# Substitutions in a nanobody directed at Pcc1

The target is Pcc1, a subunit of the KEOPS complex, from Haloarculaceae.

Target sequence: MSSQLTVKAVDRDDDHYQVQFRETDDFDDLTTPDWARELAESELPGSDVQMGREETDEWRIQSVRVPADRVDGDGDAARKALQVVSLVTDHEMFESE

Starting nanobody, numbered sequentially along the chain: QVQLVETGGGLVQAGGSLRLSCAASGNISSFITLGWYRQAPGKQRELVAAIIGKRFLLYADSVQGRFTISRDNAKNAVYLQMNSLTPEDTAVYFCNAEKSFGRGPDDEDAYWGQGTQVTVSS

Modelled complex:
Amino acid sequence: MSSQLTVKAVDRDDDHYQVQFRETDDFDDLTTPDWARELAESELPGSDVQMGREETDEWRIQSVRVPADRVDGDGDAARKALQVVSLVTDHEMFESE
Amino acid sequence: QVQLVETGGGLVQAGGSLRLSCAASGNISSFITLGWYRQAPGKQRELVAAIIGKRFLLYADSVQGRFTISRDNAKNAVYLQMNSLTPEDTAVYFCNAEKSFGRGPDDEDAYWGQGTQVTVSS
């Protein structure tokens, strides 16, 4: 019912923040299509958007990896991740809703 | 260049409300992020609230449920409604606008207003 994306968690590893938009990762496959990779790189160099697609062919956002040297803390990472997500979810290849 | 001007700050008693306004000299619909930051004396500037893209909202934990960010594209304005104010909300509040990753010789990440003082007395 709810289709709104919200940040569920922000975790940090060695050189990236992992900004999660889902609590589970129950997709059949996680992948990043070329058009989404290009958008992420253009908006935030070194970032990586992880996406899943179910049998319905609807893309879903799982997470964004944000280079730690580009941001100052969890809140900043969340802001940058959402900037990437906004571009990806507005793209015609994403399929609205 | 876009200029941002904040208004609406002032002195208010704890528990009170204020509404901040940010007028932009240009079209705000072209920015990927519109937001409010604040800085208290001796502290780092911190994000308070942001509108990201068309519909994503982000709030600092300390203001969640008390503050509401909104925008009016026709008036080129961004607003911050602040309710249930406490002395910890005392700060200079700055309006901010960010472009998508830049592509020109004027590659600026963000535009900032001059700030408006909010003082919450107990």

All structures and binding outcomes described here are computed rather than measured.

1. Note on I52L+E98D+S100M: predicted binding goes down sharply relative to the starting design, which serves as the reference. In that design, binder Ile52 rests against target Arg79, Leu82 and Gln83, while binder Glu98 forms a salt bridge with Arg79 and a hydrogen bond to Gln83. Ser100 hardly reaches the target. The candidate cannot be placed reliably, so altered branching at 52 and a shorter acid at 98 are only possible causes.

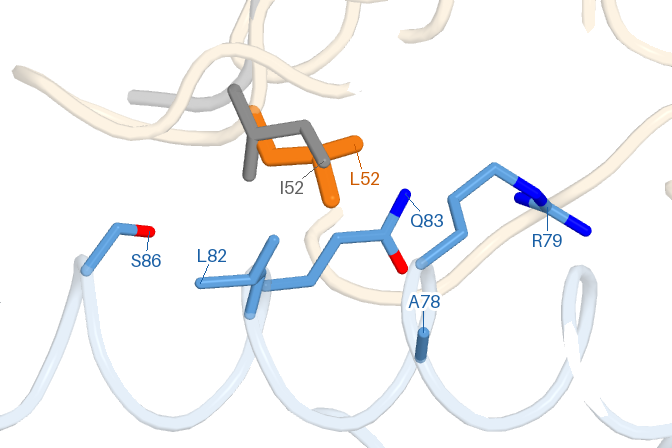
I52L laid onto the reference pose, with the old side chain gray, the new one orange, and target Ala78, Arg79, Leu82, Gln83 and Ser86 blue. Each close-up shows one of several predicted models, with close polar atoms joined by dashes; the text goes by what most predictions agree on, which may be fewer bonds.

2. If we introduce I32L+G53I+F101R, what we see is looser predicted binding. The new Ile53 meets target Ser86, but Leu32 gives up the packing of Ile32 on target Gln83 and Leu87, and two hydrogen bonds to Gln83 disappear. Binder Arg101 also brings a positive charge near target Lys80. These costs probably outweigh the packing gained.

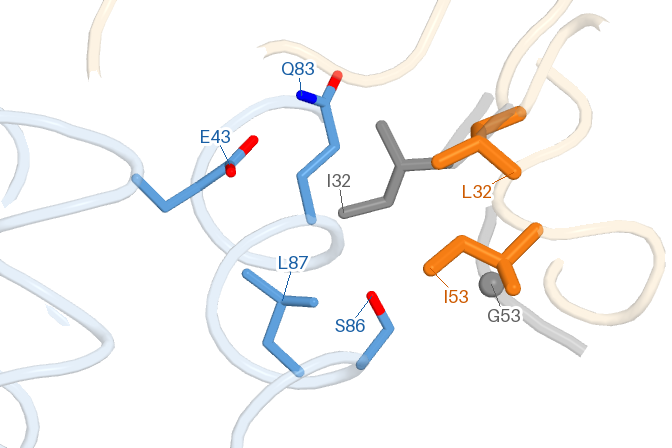
I32L+G53I beside target Glu43, Gln83, Ser86 and Leu87.

3. T33N+L58V is expected to weaken the complex greatly. In the reference, Thr33 hydrogen-bonds to target Gln83, and Leu58 covers target Ala78, Arg79 and Leu82. Valine may be too short to span that patch, although the candidate yields no dependable binding geometry in which to check this.

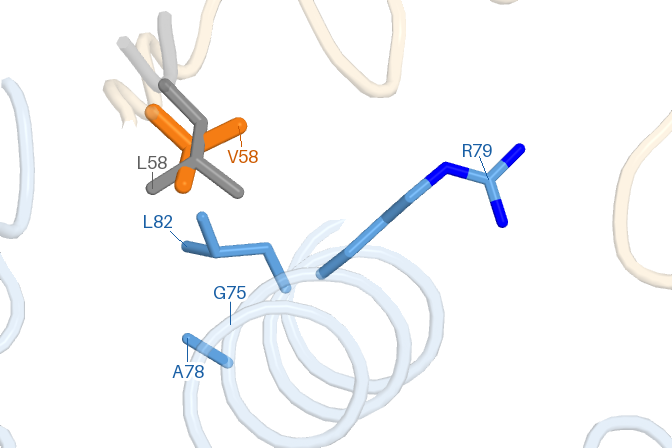
L58V with target Gly75, Ala78, Arg79 and Leu82.

4. The T33P+F101V variant loses predicted affinity. Proline still touches target Gln83 but, lacking a hydroxyl, cannot reproduce the hydrogen bond of Thr33. Binder position 101 remains marginal to the interface. The nanobody shifts, and its Ile32 and Glu98 also lose their hold on Gln83, which suggests that the contacts around this glutamine depend on one another.

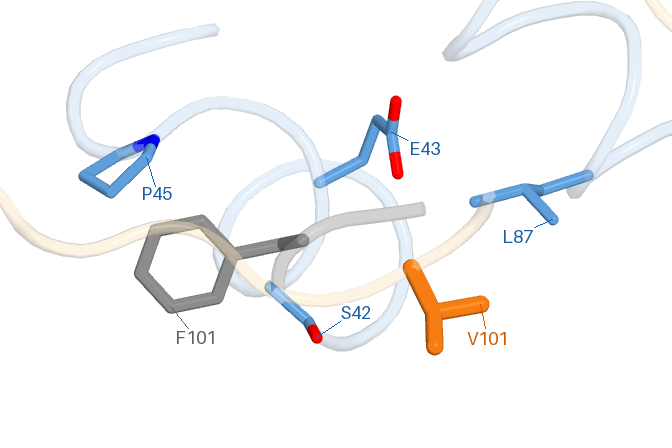
F101V near target Ser42, Glu43, Pro45 and Leu87.

5. Following K54R+L58Q, the modelled complex is less stable. Binder Arg54 turns a simple contact with target Asp90 into a salt bridge, and Gln58 adds hydrogen bonding to the target backbone. However, position 58 no longer lies against target Leu82. Polar groups must shed water to be buried, so the new bonds may not repay the lost hydrophobic contact.

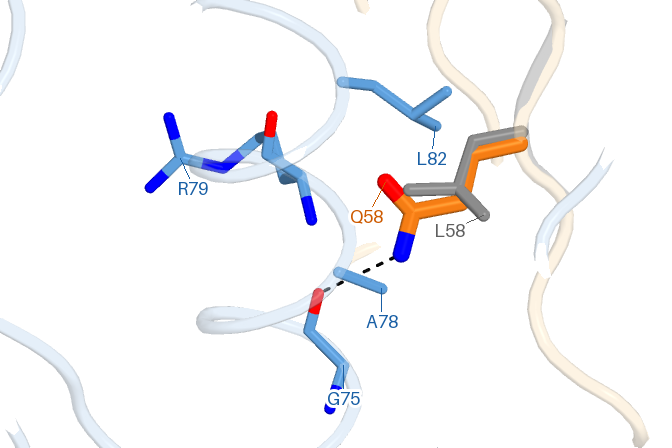
L58Q facing target Gly75, Ala78, Arg79 and Leu82.

6. Note on I32R+L58N: computed binding goes down steeply. Strongly polar side chains replace two hydrophobic ones, Ile32 on target Gln83 and Leu87, and Leu58 on target Ala78, Arg79 and Leu82. Loss of that packing is a plausible cause, but no trustworthy model of the complex emerges.

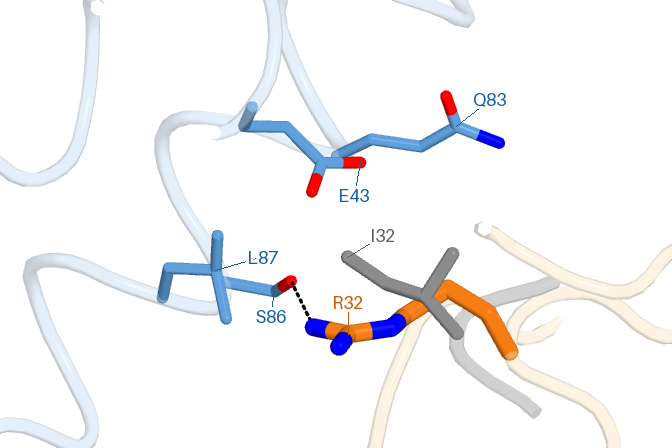
I32R alongside target Glu43, Gln83, Ser86 and Leu87.

7. If we introduce T33S+I52V+F101L, we see tighter predicted binding. Ser33 keeps the hydrogen bond to target Gln83 and adds bonds to target Arg79 through both backbone and side chain. Val52 releases Arg79 but stays on target Leu82 and Gln83, and the backbone of Leu101 bonds to target Glu43. Binder Tyr37, Leu47 and Ala50 gain contacts with target Asp76, Gly75 and Arg79, respectively, although binder Glu98 loses its bond to Gln83. The smaller side chains may together let the helix settle closer. This candidate becomes the reference.

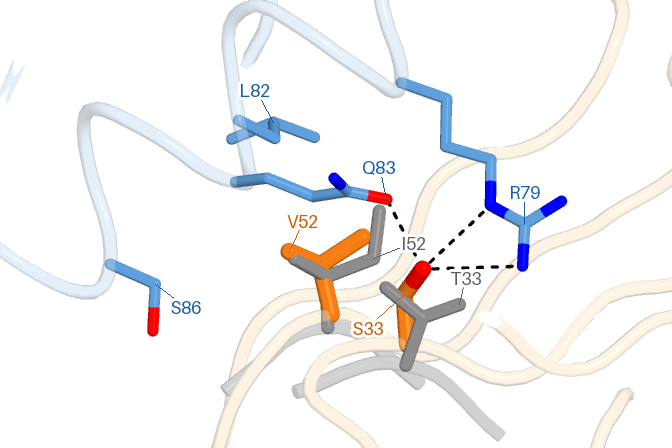
T33S+I52V with target Arg79, Leu82, Gln83 and Ser86.

8. S33I+L34S+R55T is expected to weaken the complex severely. Ile33 makes no lasting contact where serine bonded to target Arg79 and Gln83, and Thr55 forfeits the salt bridge between binder Arg55 and target Asp90. Binder Ile32 also loses its packing. The gains, including a hydrogen bond from the new Ser34 to Arg79, appear insufficient to compensate.

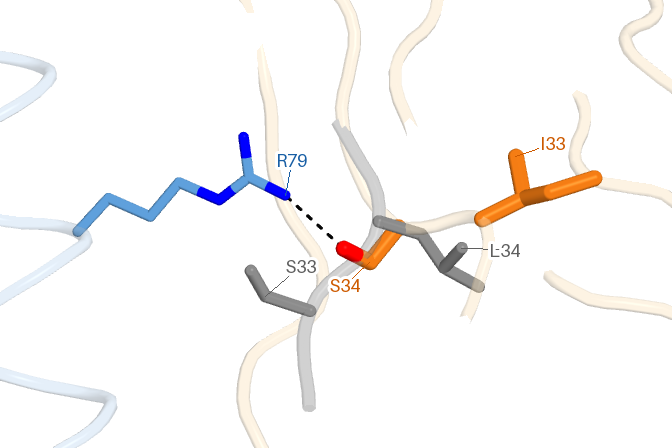
S33I+L34S near target Arg79, with the reference binder laid onto the candidate's pose.

9. The L58W+G102A variant gains predicted affinity. Like the leucine it replaces, Trp58 contacts target Val7 and Ala78, but it trades Arg79 and Leu82 for Gly75, whose lack of a side chain may leave room for a broad ring. Ala102 exchanges a backbone hydrogen bond with target Ser42 for one with Glu43 and lies against both residues, while binder Arg103 reaches target Leu87. Either substitution could account for the gain, and both pass into the new reference.

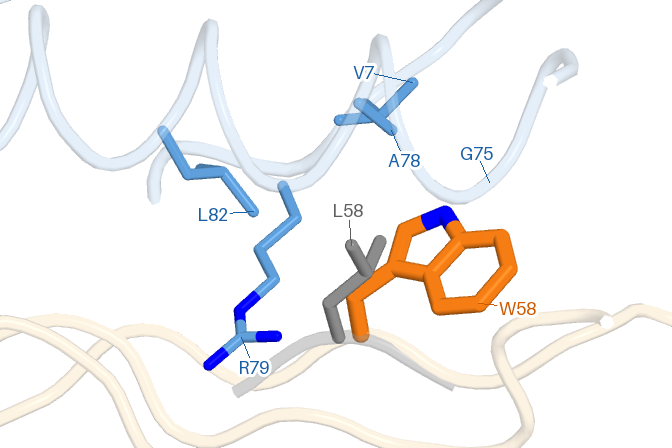
L58W among target Val7, Gly75, Ala78, Arg79 and Leu82.

10. Following G35K+F56K, the complex is predicted to be far less stable. In the reference, Phe56 occupies a largely hydrophobic patch of target Leu5, Leu82, Val85 and Ser86, and Gly35 just grazes target Arg79. The lysines would presumably put one charge in that patch and another beside the arginine, but the candidate's placement is too uncertain to confirm this.

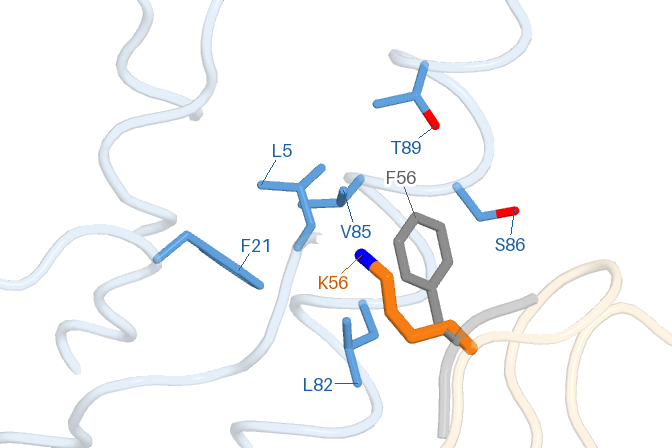
F56K laid onto the reference pose, with target Leu5, Phe21, Leu82, Val85, Ser86 and Thr89.

11. Note on W58D+K99R+A110I: predicted binding goes down a long way. Asp58 touches target Leu82 but abandons the tryptophan's contacts with Val7, Gly75 and Ala78, and binder Ser33 and Asn96 lose hydrogen bonds to the target. Neither Arg99 nor Ile110 engages the target consistently. A small acid on a nonpolar surface is thus the likeliest cause, though it is not tested alone.

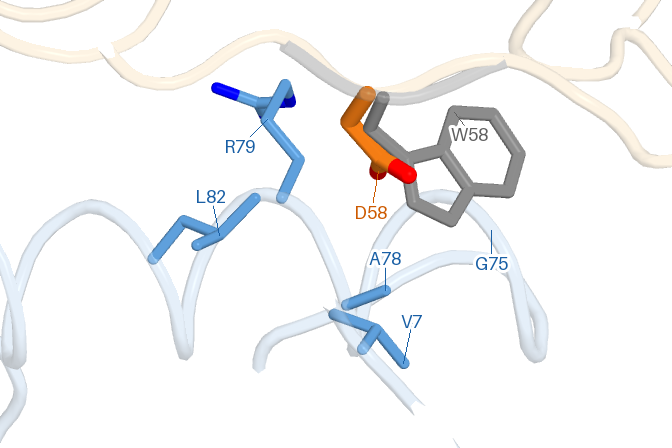
W58D opposite target Val7, Gly75, Ala78, Arg79 and Leu82.

12. If we introduce I32R+L101F, the prediction is looser binding. Arg32 preserves the packing on target Gln83 and Leu87 and adds a salt bridge to target Glu43. Yet Phe101 only brushes the target, and binder positions 100, 101 and 102 all lose their hydrogen bonds to Glu43. One ion pair seems a poor exchange for this network.

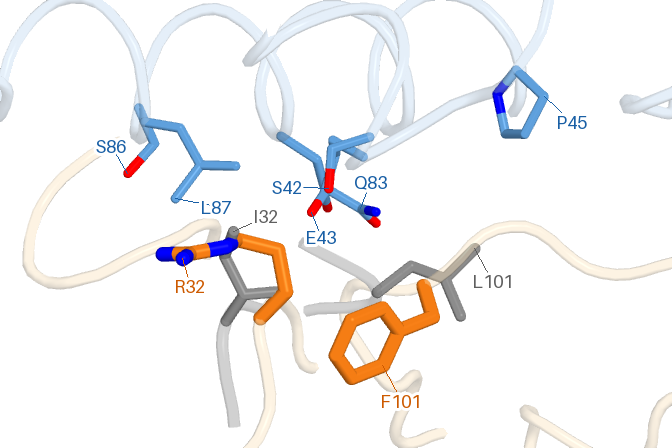
I32R+L101F with target Ser42, Glu43, Pro45, Gln83, Ser86 and Leu87.

13. A50E+V52T+L101I is expected to weaken the complex greatly. Glu50 forms a salt bridge with target Arg79, where alanine simply packed, but the binder shifts and its Ser33 loses its bonds to that arginine. The more polar Thr52 leaves target Leu82 for Ser86, and Ile101 moves from target Glu43 to Leu44, Gln83 and Leu87. Again, a new salt bridge apparently fails to offset disrupted contacts.

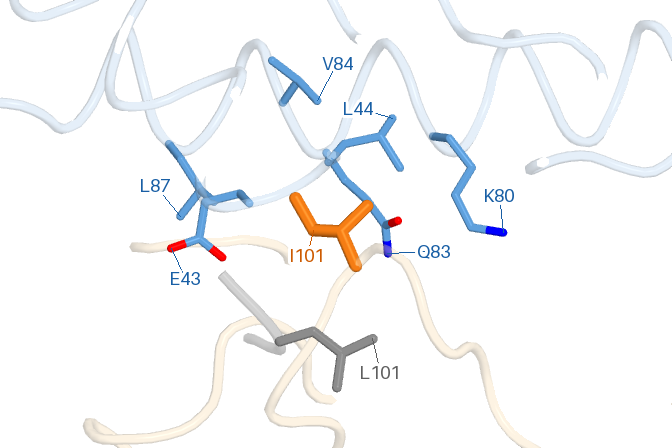
L101I with target Glu43, Leu44, Lys80, Gln83, Val84 and Leu87, the reference binder being laid onto the candidate's pose.

14. The S33R+W58N variant suffers a large loss of predicted affinity. Arginine would place bulk and like charge where serine bonds to target Arg79, and asparagine removes the ring covering target Val7, Gly75 and Ala78. Both explanations are inferred from the reference, since the candidate finds no convincing bound arrangement.

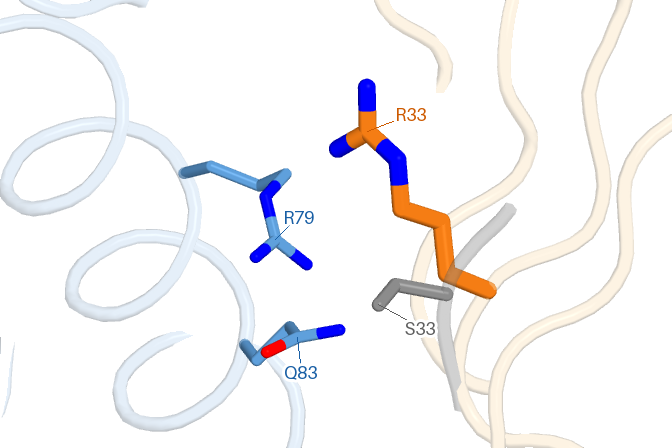
S33R next to target Arg79 and Gln83.

15. Following G35R+A97P+S100F, the computed complex is much less stable. Binder Gly35 and Ala97 originally lie at the edge of target Arg79, where arginine could be repelled and proline could distort the binder's backbone. Phe100 lacks the hydroxyl with which Ser100 bonds to target Glu43. Without a reliable structure, these possibilities remain conjecture.

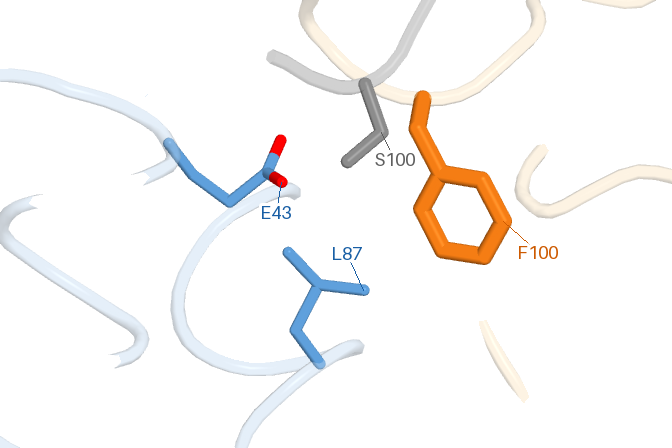
S100F beside target Glu43 and Leu87.

16. Note on S33D+A102G+R103G: predicted binding goes down sharply. Asp33 keeps the bond to target Gln83 and replaces serine's hydrogen bonds to target Arg79 with a salt bridge. The glycines surrender packing on target Ser42, Glu43 and Leu87, while binder Ser100 loses its bond to Glu43 and binder Ile32 leaves Leu87. A more flexible CDR3 loop may contribute, although its effect cannot be separated from that of Asp33.

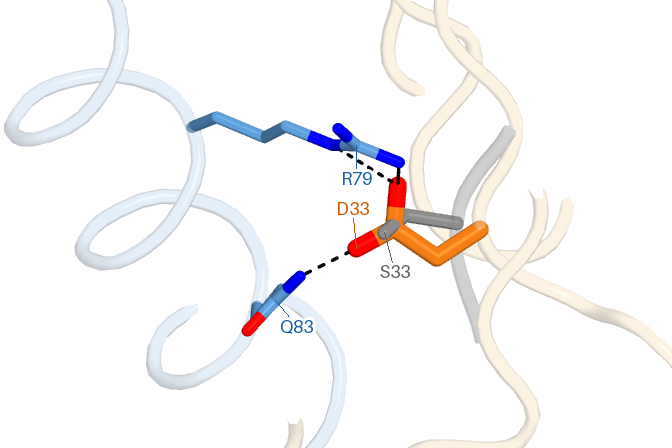
S33D facing target Arg79 and Gln83.

The best design overall is candidate 9, which carries T33S+I52V+L58W+F101L+G102A. It is predicted to bind far better than the starting nanobody, and its interface is modelled with confidence.

Final sequence: QVQLVETGGGLVQAGGSLRLSCAASGNISSFISLGWYRQAPGKQRELVAAIVGKRFLWYADSVQGRFTISRDNAKNAVYLQMNSLTPEDTAVYFCNAEKSLARGPDDEDAYWGQGTQVTVSS

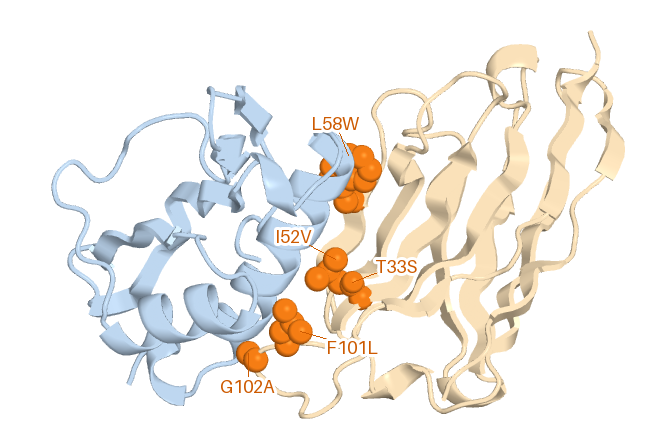
The whole final complex, with the target pale blue, the binder pale orange, and side chains that differ from the start as orange spheres.

The predictions favor a binder that surrounds target Arg79 and Gln83 with closely fitting polar groups. On the binder, a small hydroxyl side chain, Ser33, bonds to both, while Tyr37, Asn96 and the acidic Glu98 further secure Arg79. Hydrophobic binder residues flank this centre: Ile32 on target Gln83 and Leu87, compact Ala50 and Val52 against the same helix, and aromatic Phe56 and Trp58 on the patches around target Leu5 and Val7. In CDR3, the favored Ser100, Leu101 and Ala102 hold target Glu43 through side-chain and backbone hydrogen bonds, with Arg103 resting on target Leu87.

The predictions disfavor small or polar residues at binder position 58, lysine at 56, larger residues at 33, positive charges near target Arg79 or Lys80, and CDR3 changes that loosen the hold on target Glu43. No candidate that adds a salt bridge improves on its reference, and each gives up existing packing or hydrogen bonds. Because every candidate combines substitutions, these preferences for individual positions remain inferences.